# Mutations on a Minibinder for a DUF2513 Domain Protein

The target is a DUF2513 domain-containing protein from Marinococcus, and the binder is an 89-residue minibinder.

Target sequence: MVMERDMESIRKLLIDLKEQKPGFSLTSKNEETDYYMYLLTDGGLIEATRHKTLSKQVTSYHNIKITFAGHDFIDVAEDDNIWNKTQEKAMEKGWSMSNIPLTVLTDLLKTTLYQHLSND

Starting design: SVSLREARRASDEVVEEAARQLRRELGLPPDERVKFIVEVEIGGITLIQPYGEQAPAKPAVVRLGGNPVRIYYDEDGDPVVEVKVKLPQ

Predicted structure:
Amino acid sequence: MVMERDMESIRKLLIDLKEQKPGFSLTSKNEETDYYMYLLTDGGLIEATRHKTLSKQVTSYHNIKITFAGHDFIDVAEDDNIWNKTQEKAMEKGWSMSNIPLTVLTDLLKTTLYQHLSND
Amino acid sequence: SVSLREARRASDEVVEEAARQLRRELGLPPDERVKFIVEVEIGGITLIQPYGEQAPAKPAVVRLGGNPVRIYYDEDGDPVVEVKVKLPQ
């Protein structure tokens, strides 16, 4: 079956990758994990060296690094309150976490964060 | 979905226990250092978590609650303790 992109899953995986030991590597037989690793790489949020073993259908990822853009996203997306408020705003504008463009979501996150900090 | 955070937590706990066991069994000074590598398997994912210098390293077979342990020297001659952990998903 074709898996659909979900920005909540992208957020979770990206944050989880940031929390690993520097120099870690990841080997996966998990189709969902491989899909989101691809989306993170294709979206420019991480860089990694990817190797696939066809005989075992296993994919390994080495030299995993969160890019500058990946850190910018995490910085605005990691707070659950900011994330939840941003989801509400996105839904009011007709977006879902399955179809919202990353640039639109990032801008909404930044706006929500700035509004929160201004009320502090 | 697979919990990479749980895998990281289990890896940290294993390194702490391995360091304690090595000090007890080898009788080495508590400030002696060794590199640890923890391989954690969870939900079809295997994470290899490198740790810097930890407890003293001497080639030996140790048991960590049934977890396989391999002790060897890397290319630079540094002692390495590799622990394999399997977590349920």

Every structure and binding effect described here is computed, not measured, and may prove wrong.

## T46I and L47P

The starting design is the first reference. What happens when two neighbours in the binder's strand 2 change together, Thr46 to Ile and Leu47 to Pro?

The variant is a poorer predicted binder, so the reference stays. In the reference, Thr46 pairs with the target's Thr27 through a backbone-to-backbone hydrogen bond, and Leu47 rests against the target's Phe24 and Leu26. The variant's placement is too uncertain to show what replaces these contacts. Proline fits poorly into a paired strand, which may contribute, but the two mutations are not separated.

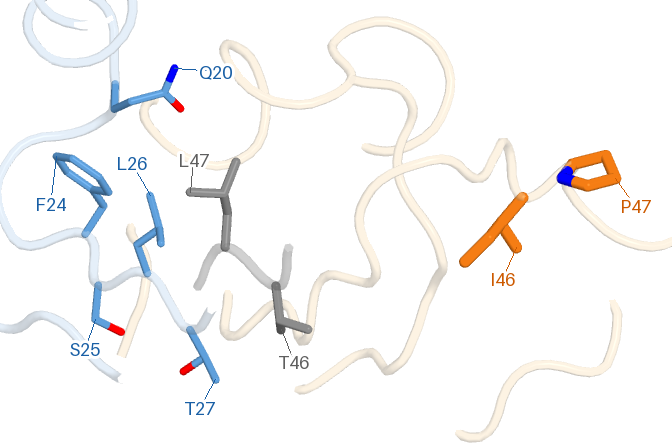
Close-up of T46I and L47P laid onto the earlier design's pose, with the old side chains gray, the new ones orange and target residues including Phe24, Leu26 and Thr27 blue. Here and below, any dashes link polar atoms that lie close in one sampled model; the description keeps to bonds found in a majority of the models.

## A19L and I71A

Next, helix 1 gains a larger greasy residue as Ala19 becomes Leu, while strand 3 loses one as Ile71 becomes Ala. Does a swap of bulk at these two places matter?

Computed binding goes up, and both mutations are carried into the reference. Neither position has a steady contact with the target, before or after. The contacts therefore don't explain the gain; an effect on the binder's own packing is possible, but it is only a guess.

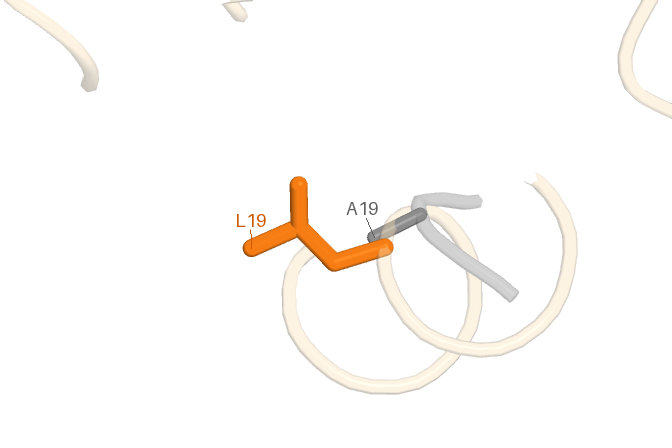
Close-up of A19L, where no target residue is close enough to be drawn.

## T46V and P50T

Thr46 now becomes Val, a residue of similar size without the hydroxyl, and Pro50, further along strand 2, becomes Thr. Can the strand take both?

Computed binding goes down by a large margin, and the reference is unchanged. Pro50 had been pressing on the target's Gly23 and Phe24, and Thr46 had been sharing its backbone bond with Thr27. The model no longer settles on a reliable arrangement. Threonine is more polar than proline, so a weaker fit against Phe24 is one possible reason.

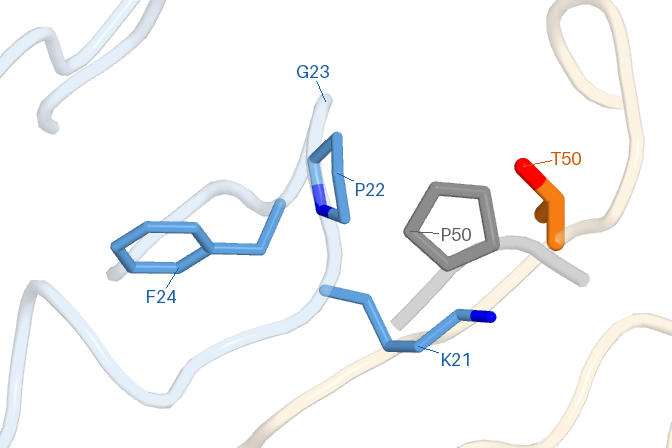
Close-up of P50T laid onto the earlier design's pose, with the target's Lys21, Pro22, Gly23 and Phe24.

## L4Y and T46H

What if the binder takes two ring-bearing residues, with Leu4 in the loop before helix 1 becoming Tyr and Thr46 becoming His?

This variant is a far poorer predicted binder, and the reference stays. Leu4 sits against the target's Asp16, and its backbone hydrogen-bonds to Gln20. Thr46 again supplies the backbone bond to Thr27. Both contacts become unreadable in the variant. Either new side chain may be too bulky for its place, but the pair can't be told apart.

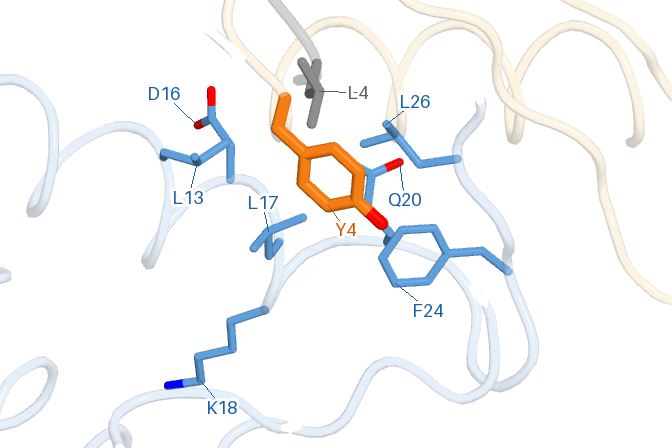
Close-up of L4Y laid onto the earlier design's pose, with target residues including Asp16, Gln20 and Leu26.

## R5Q, R8Y, L47F and Q49W

Four positions change at once: Arg5 in the loop to Gln, Arg8 in helix 1 to Tyr, and, in strand 2, Leu47 to Phe and Gln49 to Trp. Does trading charge and polarity for aromatic surface pay off?

It does not: computed binding falls a long way, and nothing is kept. In the reference, Arg5 forms salt bridges with the target's Asp16 and Glu19. Arg8's side chain hydrogen-bonds to the backbone of Glu19, Leu47 covers Phe24 and Leu26, and Gln49 hydrogen-bonds to Gln20 and to the backbone of Lys21. No dependable pose remains. Removing two positive charges facing acidic residues is a likely handicap, though no single mutation can be blamed.

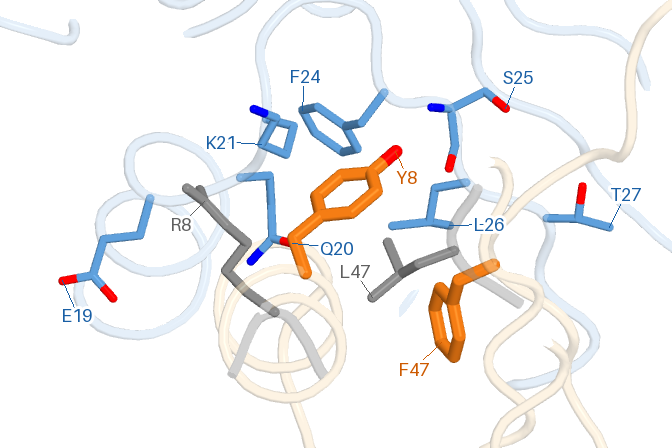
Close-up of R8Y and L47F laid onto the earlier design's pose, with target residues including Glu19, Lys21, Phe24 and Leu26.

## R5H and I45T

Arg5 becomes His, and Ile45 in strand 2 becomes the more polar Thr. How much do these two side chains matter?

Together, a great deal: the variant is a much poorer predicted binder and is set aside. Arg5 holds its salt bridges to Asp16 and Glu19, while Ile45 fills space against the target's Leu26, Ser28, Asn30 and Thr33. The variant has no trustworthy placement. Threonine offers less greasy surface than isoleucine, which may weaken the fit, but R5H could be equally responsible.

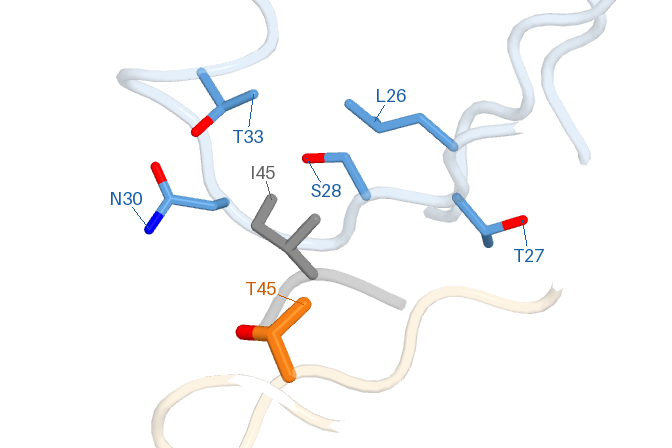
Close-up of I45T laid onto the earlier design's pose, with the target's Leu26, Thr27, Ser28, Asn30 and Thr33.

## L47I and Q49M

Leu47 becomes Ile, a near relative, and Gln49 becomes Met, which is similar in length but not in polarity. Is this pair mild enough to pass?

Computed binding drops sharply, and the reference holds. Leu47 had lain on Phe24 and Leu26; Gln49 had made its hydrogen bonds to Gln20 and the Lys21 backbone, with further contact against Lys21. The variant's interface can't be read with any assurance. Methionine cannot replace an amide's hydrogen bonds, which is a plausible cause, but L47I changes at the same time.

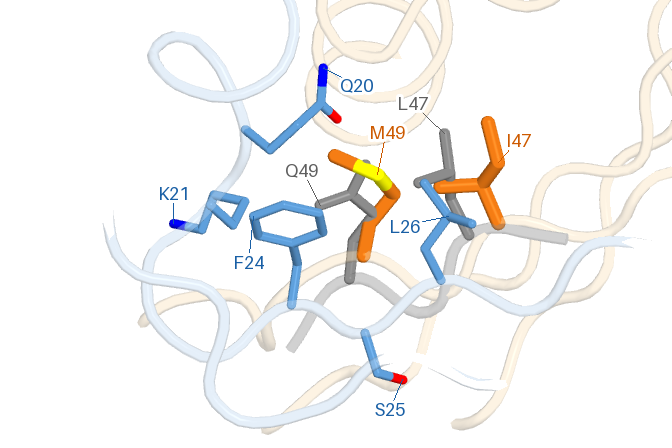
Close-up of L47I and Q49M laid onto the earlier design's pose, with the target's Gln20, Lys21, Phe24, Ser25 and Leu26.

## E32A, E39D, I48T and Q54Y

In strand 1, Glu32 becomes Ala and Glu39 becomes Asp; in strand 2, Ile48 becomes Thr and Gln54 becomes Tyr. What does this broad set do?

The result is a far better predicted binder, and all four mutations join the reference. Only position 48 touches the target steadily, and its backbone bond to Ser25 is the same with Thr as with Ile. Elsewhere, Leu4's backbone gains a bond to Asp16, Arg8's side chain gains one to the backbone of Gln20, and Pro50 reaches Lys21. Arg5's salt bridge to Glu19 and Gly43's backbone bond to Asn30 disappear. These shifts don't show which mutation matters.

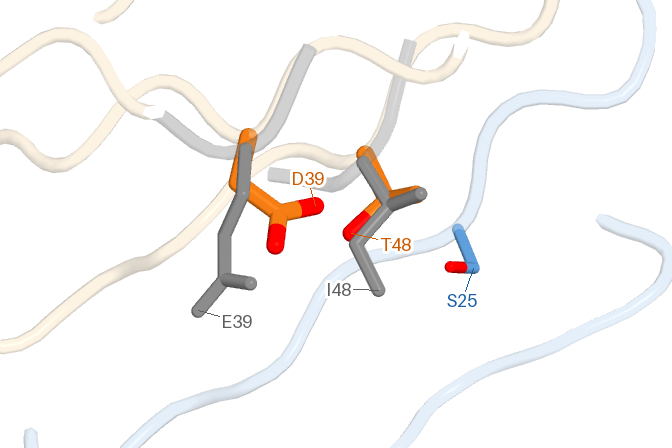
Close-up of E39D and I48T, with the target's Ser25.

## T48L and Y51E

Thr48 now becomes Leu, and Tyr51, later in strand 2, becomes Glu. Can the updated reference absorb a greasy residue and a negative charge?

Computed binding goes down steeply, and both are dropped. Thr48 pairs through its backbone with Ser25, while Tyr51 lies against the target's Lys21. The new arrangement is unresolved. A negative charge might be expected to suit Lys21, so charge alone does not account for the loss; the missing aromatic surface may count for more.

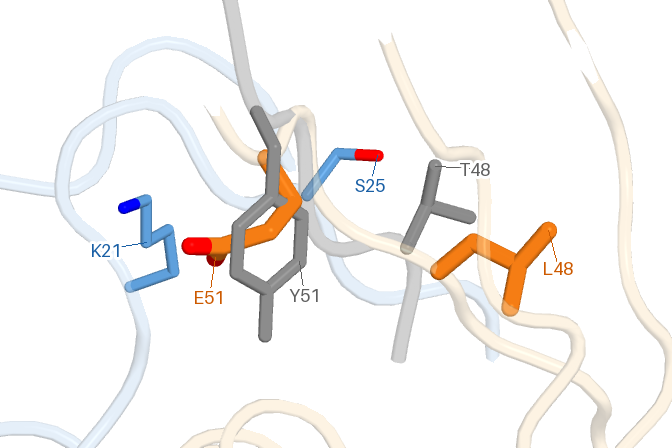
Close-up of T48L and Y51E laid onto the earlier design's pose, with the target's Lys21 and Ser25.

## P50K and Y51H

Pro50 becomes Lys and Tyr51 becomes His, both in strand 2. Does more polarity help here?

The variant is a far poorer predicted binder, and the reference is kept, although this time the interface can be read. Pro50 had contacted Lys21, Gly23 and Phe24; Lys50 keeps only a faint touch on Lys21. His51 still covers Lys21 and adds a hydrogen bond to it. Arg5 regains its salt bridge to Glu19, but Ile45 loses Leu26. Placing a lysine near the target's own lysine probably causes repulsion, and the added bonds do not make up the loss.

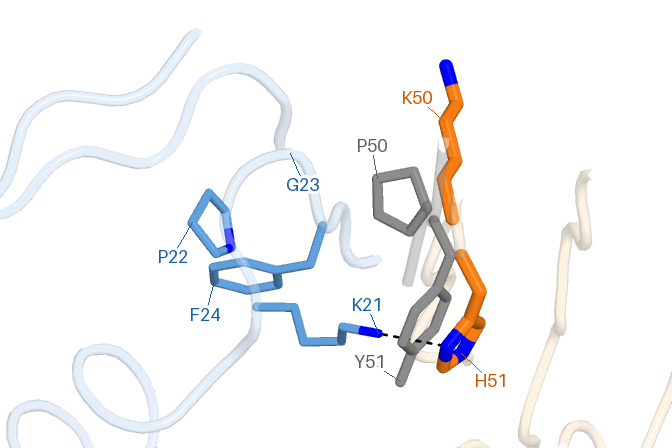
Close-up of P50K and Y51H, with the target's Lys21, Pro22, Gly23 and Phe24.

## G52E

A single change follows: Gly52, in strand 2, becomes Glu. What can a flexible, uncharged position gain from a charged side chain?

Computed binding goes up, and G52E enters the reference. Neither Gly52 nor Glu52 makes a steady contact with the target, so the interface offers no direct explanation. Glycine is unusually flexible, and a stiffer strand is one possible benefit.

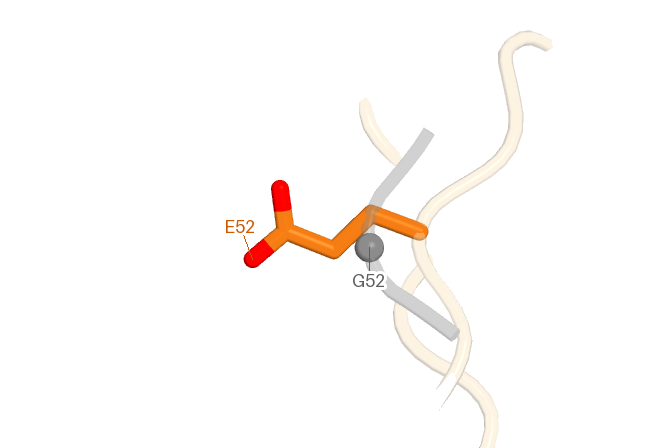
Close-up of G52E, where no target residue is close enough to be drawn.

## Q49M

Here Gln49 becomes Met with nothing else altered. Does the strand miss the amide?

Yes, badly: this is a far poorer predicted binder, and Gln49 stays. Its side chain hydrogen-bonds to the target's Gln20 and to the backbone of Lys21, and it also lies against Lys21. With Met, the model loses its secure placement. Since only one residue changes, the loss belongs to Q49M, and the missing hydrogen bonds are the likely reason.

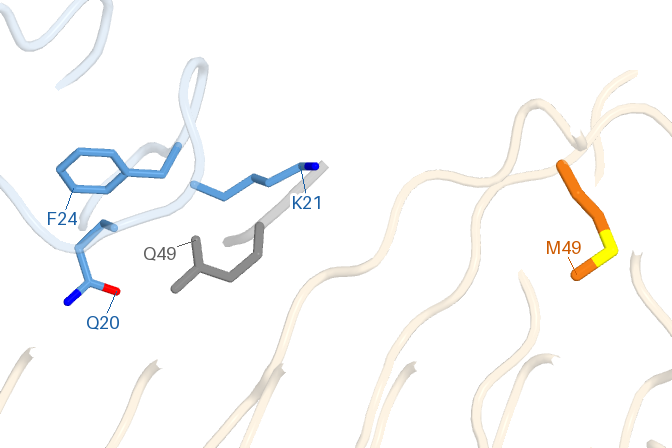
Close-up of Q49M laid onto the earlier design's pose, with the target's Gln20, Lys21 and Phe24.

## S3E and T48F

Ser3, in the loop near the start of the chain, becomes Glu, and Thr48 becomes Phe. Is there room for both?

Computed binding falls heavily, and the reference stays. Ser3 makes only light contact with the target's Lys12 and Asp16, while Thr48 holds its backbone bond to Ser25. Neither can be traced in the variant. Phenylalanine is much larger than threonine, so crowding is possible, but S3E is not ruled out.

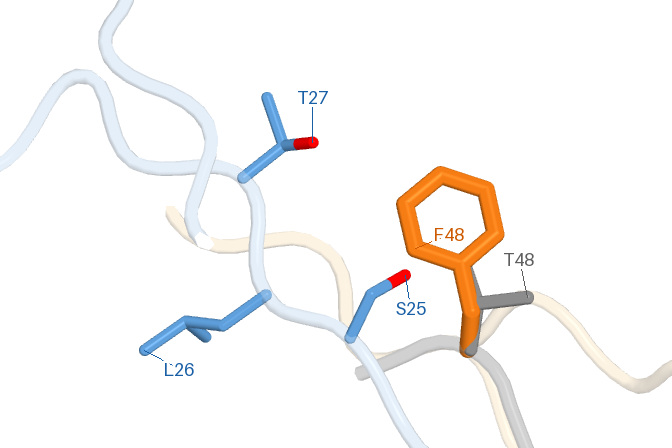
Close-up of T48F, with the target's Ser25, Leu26 and Thr27.

## I45L

Ile45 becomes Leu, keeping the size and greasiness but changing the branching. Does the shape matter?

Hardly: predicted binding is about level, and the reference keeps Ile45. Ile45 rests on Leu26, Asn30 and Thr33; Leu45 keeps all three and adds Ser28, while Leu47 also meets Gln20. The similar greasy surface probably explains the similar result.

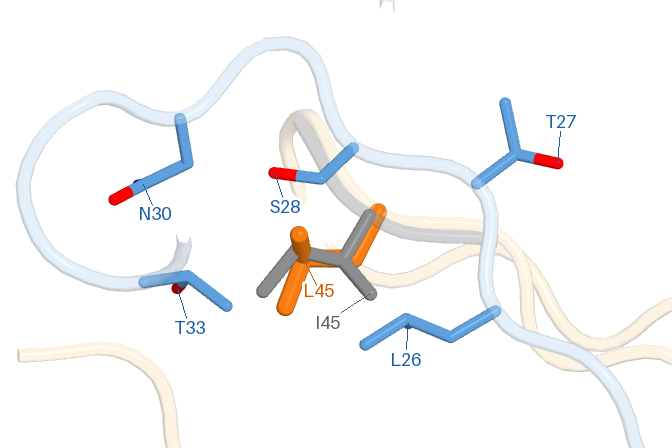
Close-up of I45L, with the target's Leu26, Thr27, Ser28, Asn30 and Thr33.

## S3T and Y51N

Ser3 becomes Thr, a small step, and Tyr51 becomes Asn, a larger one. What survives?

Very little: the variant is a far poorer predicted binder and is not kept. Tyr51's cover over Lys21 and Ser3's slight touch on Lys12 and Asp16 both become uncertain. Asparagine lacks the broad aromatic surface of tyrosine, the likelier source of trouble, though the pair is not separated.

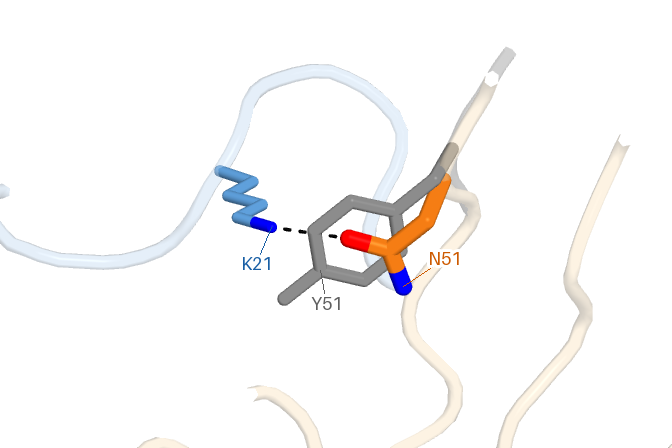
Close-up of Y51N, with the target's Lys21.

## S3N, R8E, I45M and T48R

Ser3 becomes Asn, Arg8 becomes Glu, Ile45 becomes Met and Thr48 becomes Arg. Can the interface stand a reversed charge in helix 1 along with three other changes?

Computed binding goes down by a wide margin, and none is adopted. Arg8's side chain had bonded to the backbone of Glu19 and Gln20 and lain over Gln20 and Lys21, despite sharing Lys21's positive charge. Those contacts can no longer be assigned. Glutamate near Glu19 probably adds repulsion, but the other mutations cloud the verdict.

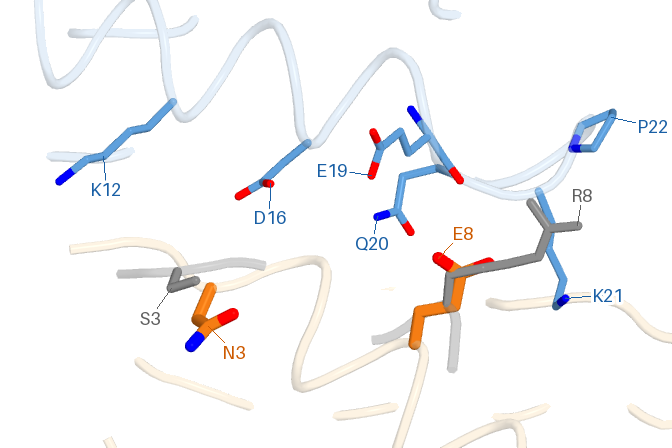
Close-up of S3N and R8E, with target residues including Lys12, Asp16, Glu19 and Lys21.

## S1T, S3M, R8Q and T46Y

Ser1 becomes Thr, Ser3 becomes Met, Arg8 becomes Gln and Thr46 becomes Tyr. Does a neutral but polar residue serve at position 8 in this company?

Not here: the variant is a far poorer predicted binder, and the reference remains. Ser1 only grazes Lys12 and Glu32, and Ser3 is similarly slight. The firmer contacts at stake are Arg8's bonds to Glu19 and Gln20 and Thr46's backbone bond to Thr27. All lose a clear reading. Glutamine lacks arginine's positive charge, a possible weakness beside Glu19, but four mutations share the result.

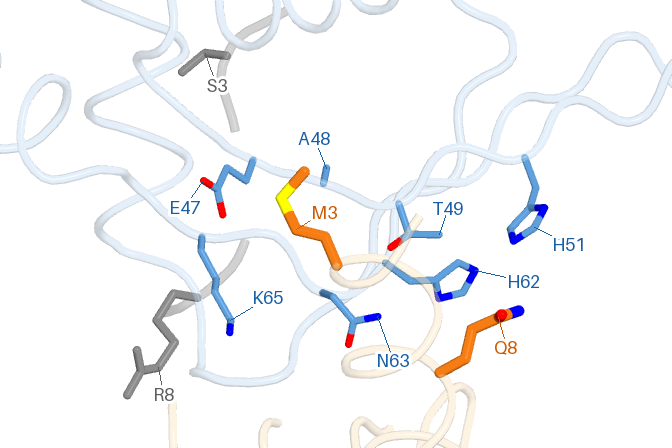
Close-up of S3M and R8Q laid onto the earlier design's pose, with target residues including Glu47, His51, His62 and Lys65.

## T48F and Y51E

Thr48 becomes Phe while Tyr51 becomes Glu. Does this pairing of aromatic and acid find a place?

Computed binding drops far below the reference, which is unchanged. Thr48's backbone bond to Ser25 and Tyr51's contact with Lys21 are no longer dependably modelled. Loss of the aromatic surface over Lys21 may again contribute, without excluding the bulk of Phe48.

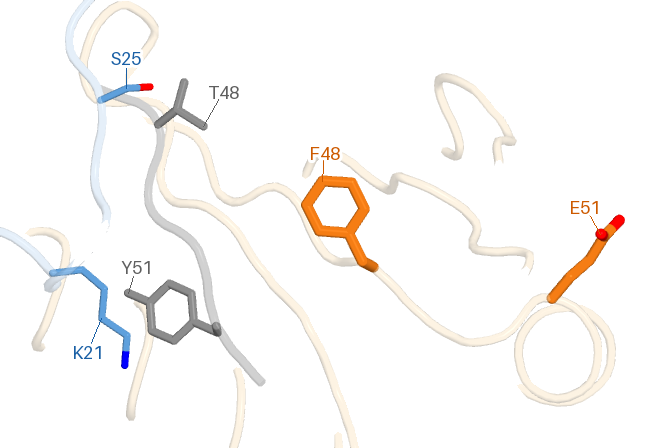
Close-up of T48F and Y51E laid onto the earlier design's pose, with the target's Lys21 and Ser25.

## The final design

The overall best is the reference carrying A19L, I71A, E32A, E39D, I48T, Q54Y and G52E. It is a far better predicted binder than the starting design, and its modelled interface is confident.

Final design: SVSLREARRASDEVVEEALRQLRRELGLPPDARVKFIVDVEIGGITLTQPYEEYAPAKPAVVRLGGNPVRAYYDEDGDPVVEVKVKLPQ

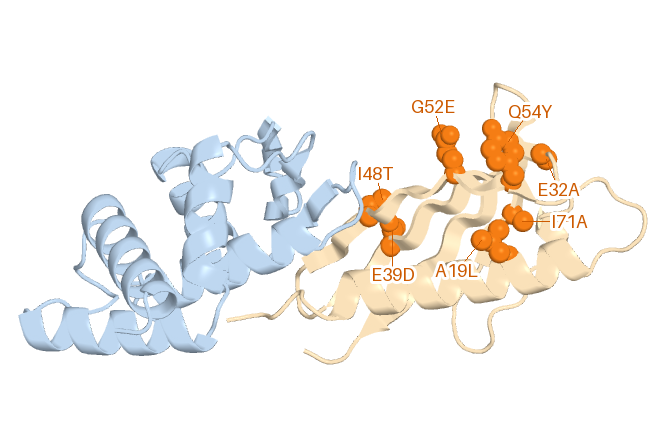
The whole final complex, with the target pale blue, the binder pale orange and the side chains that differ from the start shown as orange spheres.

## What this target wants from a binder

The predictions favor a strand that pairs with the target's Ser25 to Thr27 through the backbone of binder residues 46 and 48. Thr is the safe choice at both. Every replacement of Thr46 fails, though always in company; Ile48 works in the early reference, while Leu, Phe and Arg fail in later combinations.

Around that pairing, position 45 needs a greasy side chain, and Ile and Leu serve about equally. Leu47 covers Phe24 and Leu26, and no tested substitute succeeds, though none is tried alone. Gln49 is the clearest requirement: it needs its hydrogen bonds to Gln20 and Lys21, and Met alone is enough to spoil the prediction. Pro50 and Tyr51 are best kept against the Lys21 to Phe24 stretch, with an added lysine at 50 a particular risk.

At the other edge, Leu4 and Arg8 meet Asp16, Glu19 and Gln20, and their replacements fail only within groups, so their individual weight is uncertain. Finally, the gains come largely from positions without steady target contact, so the predictions also favor looking beyond the interface while leaving its working residues alone.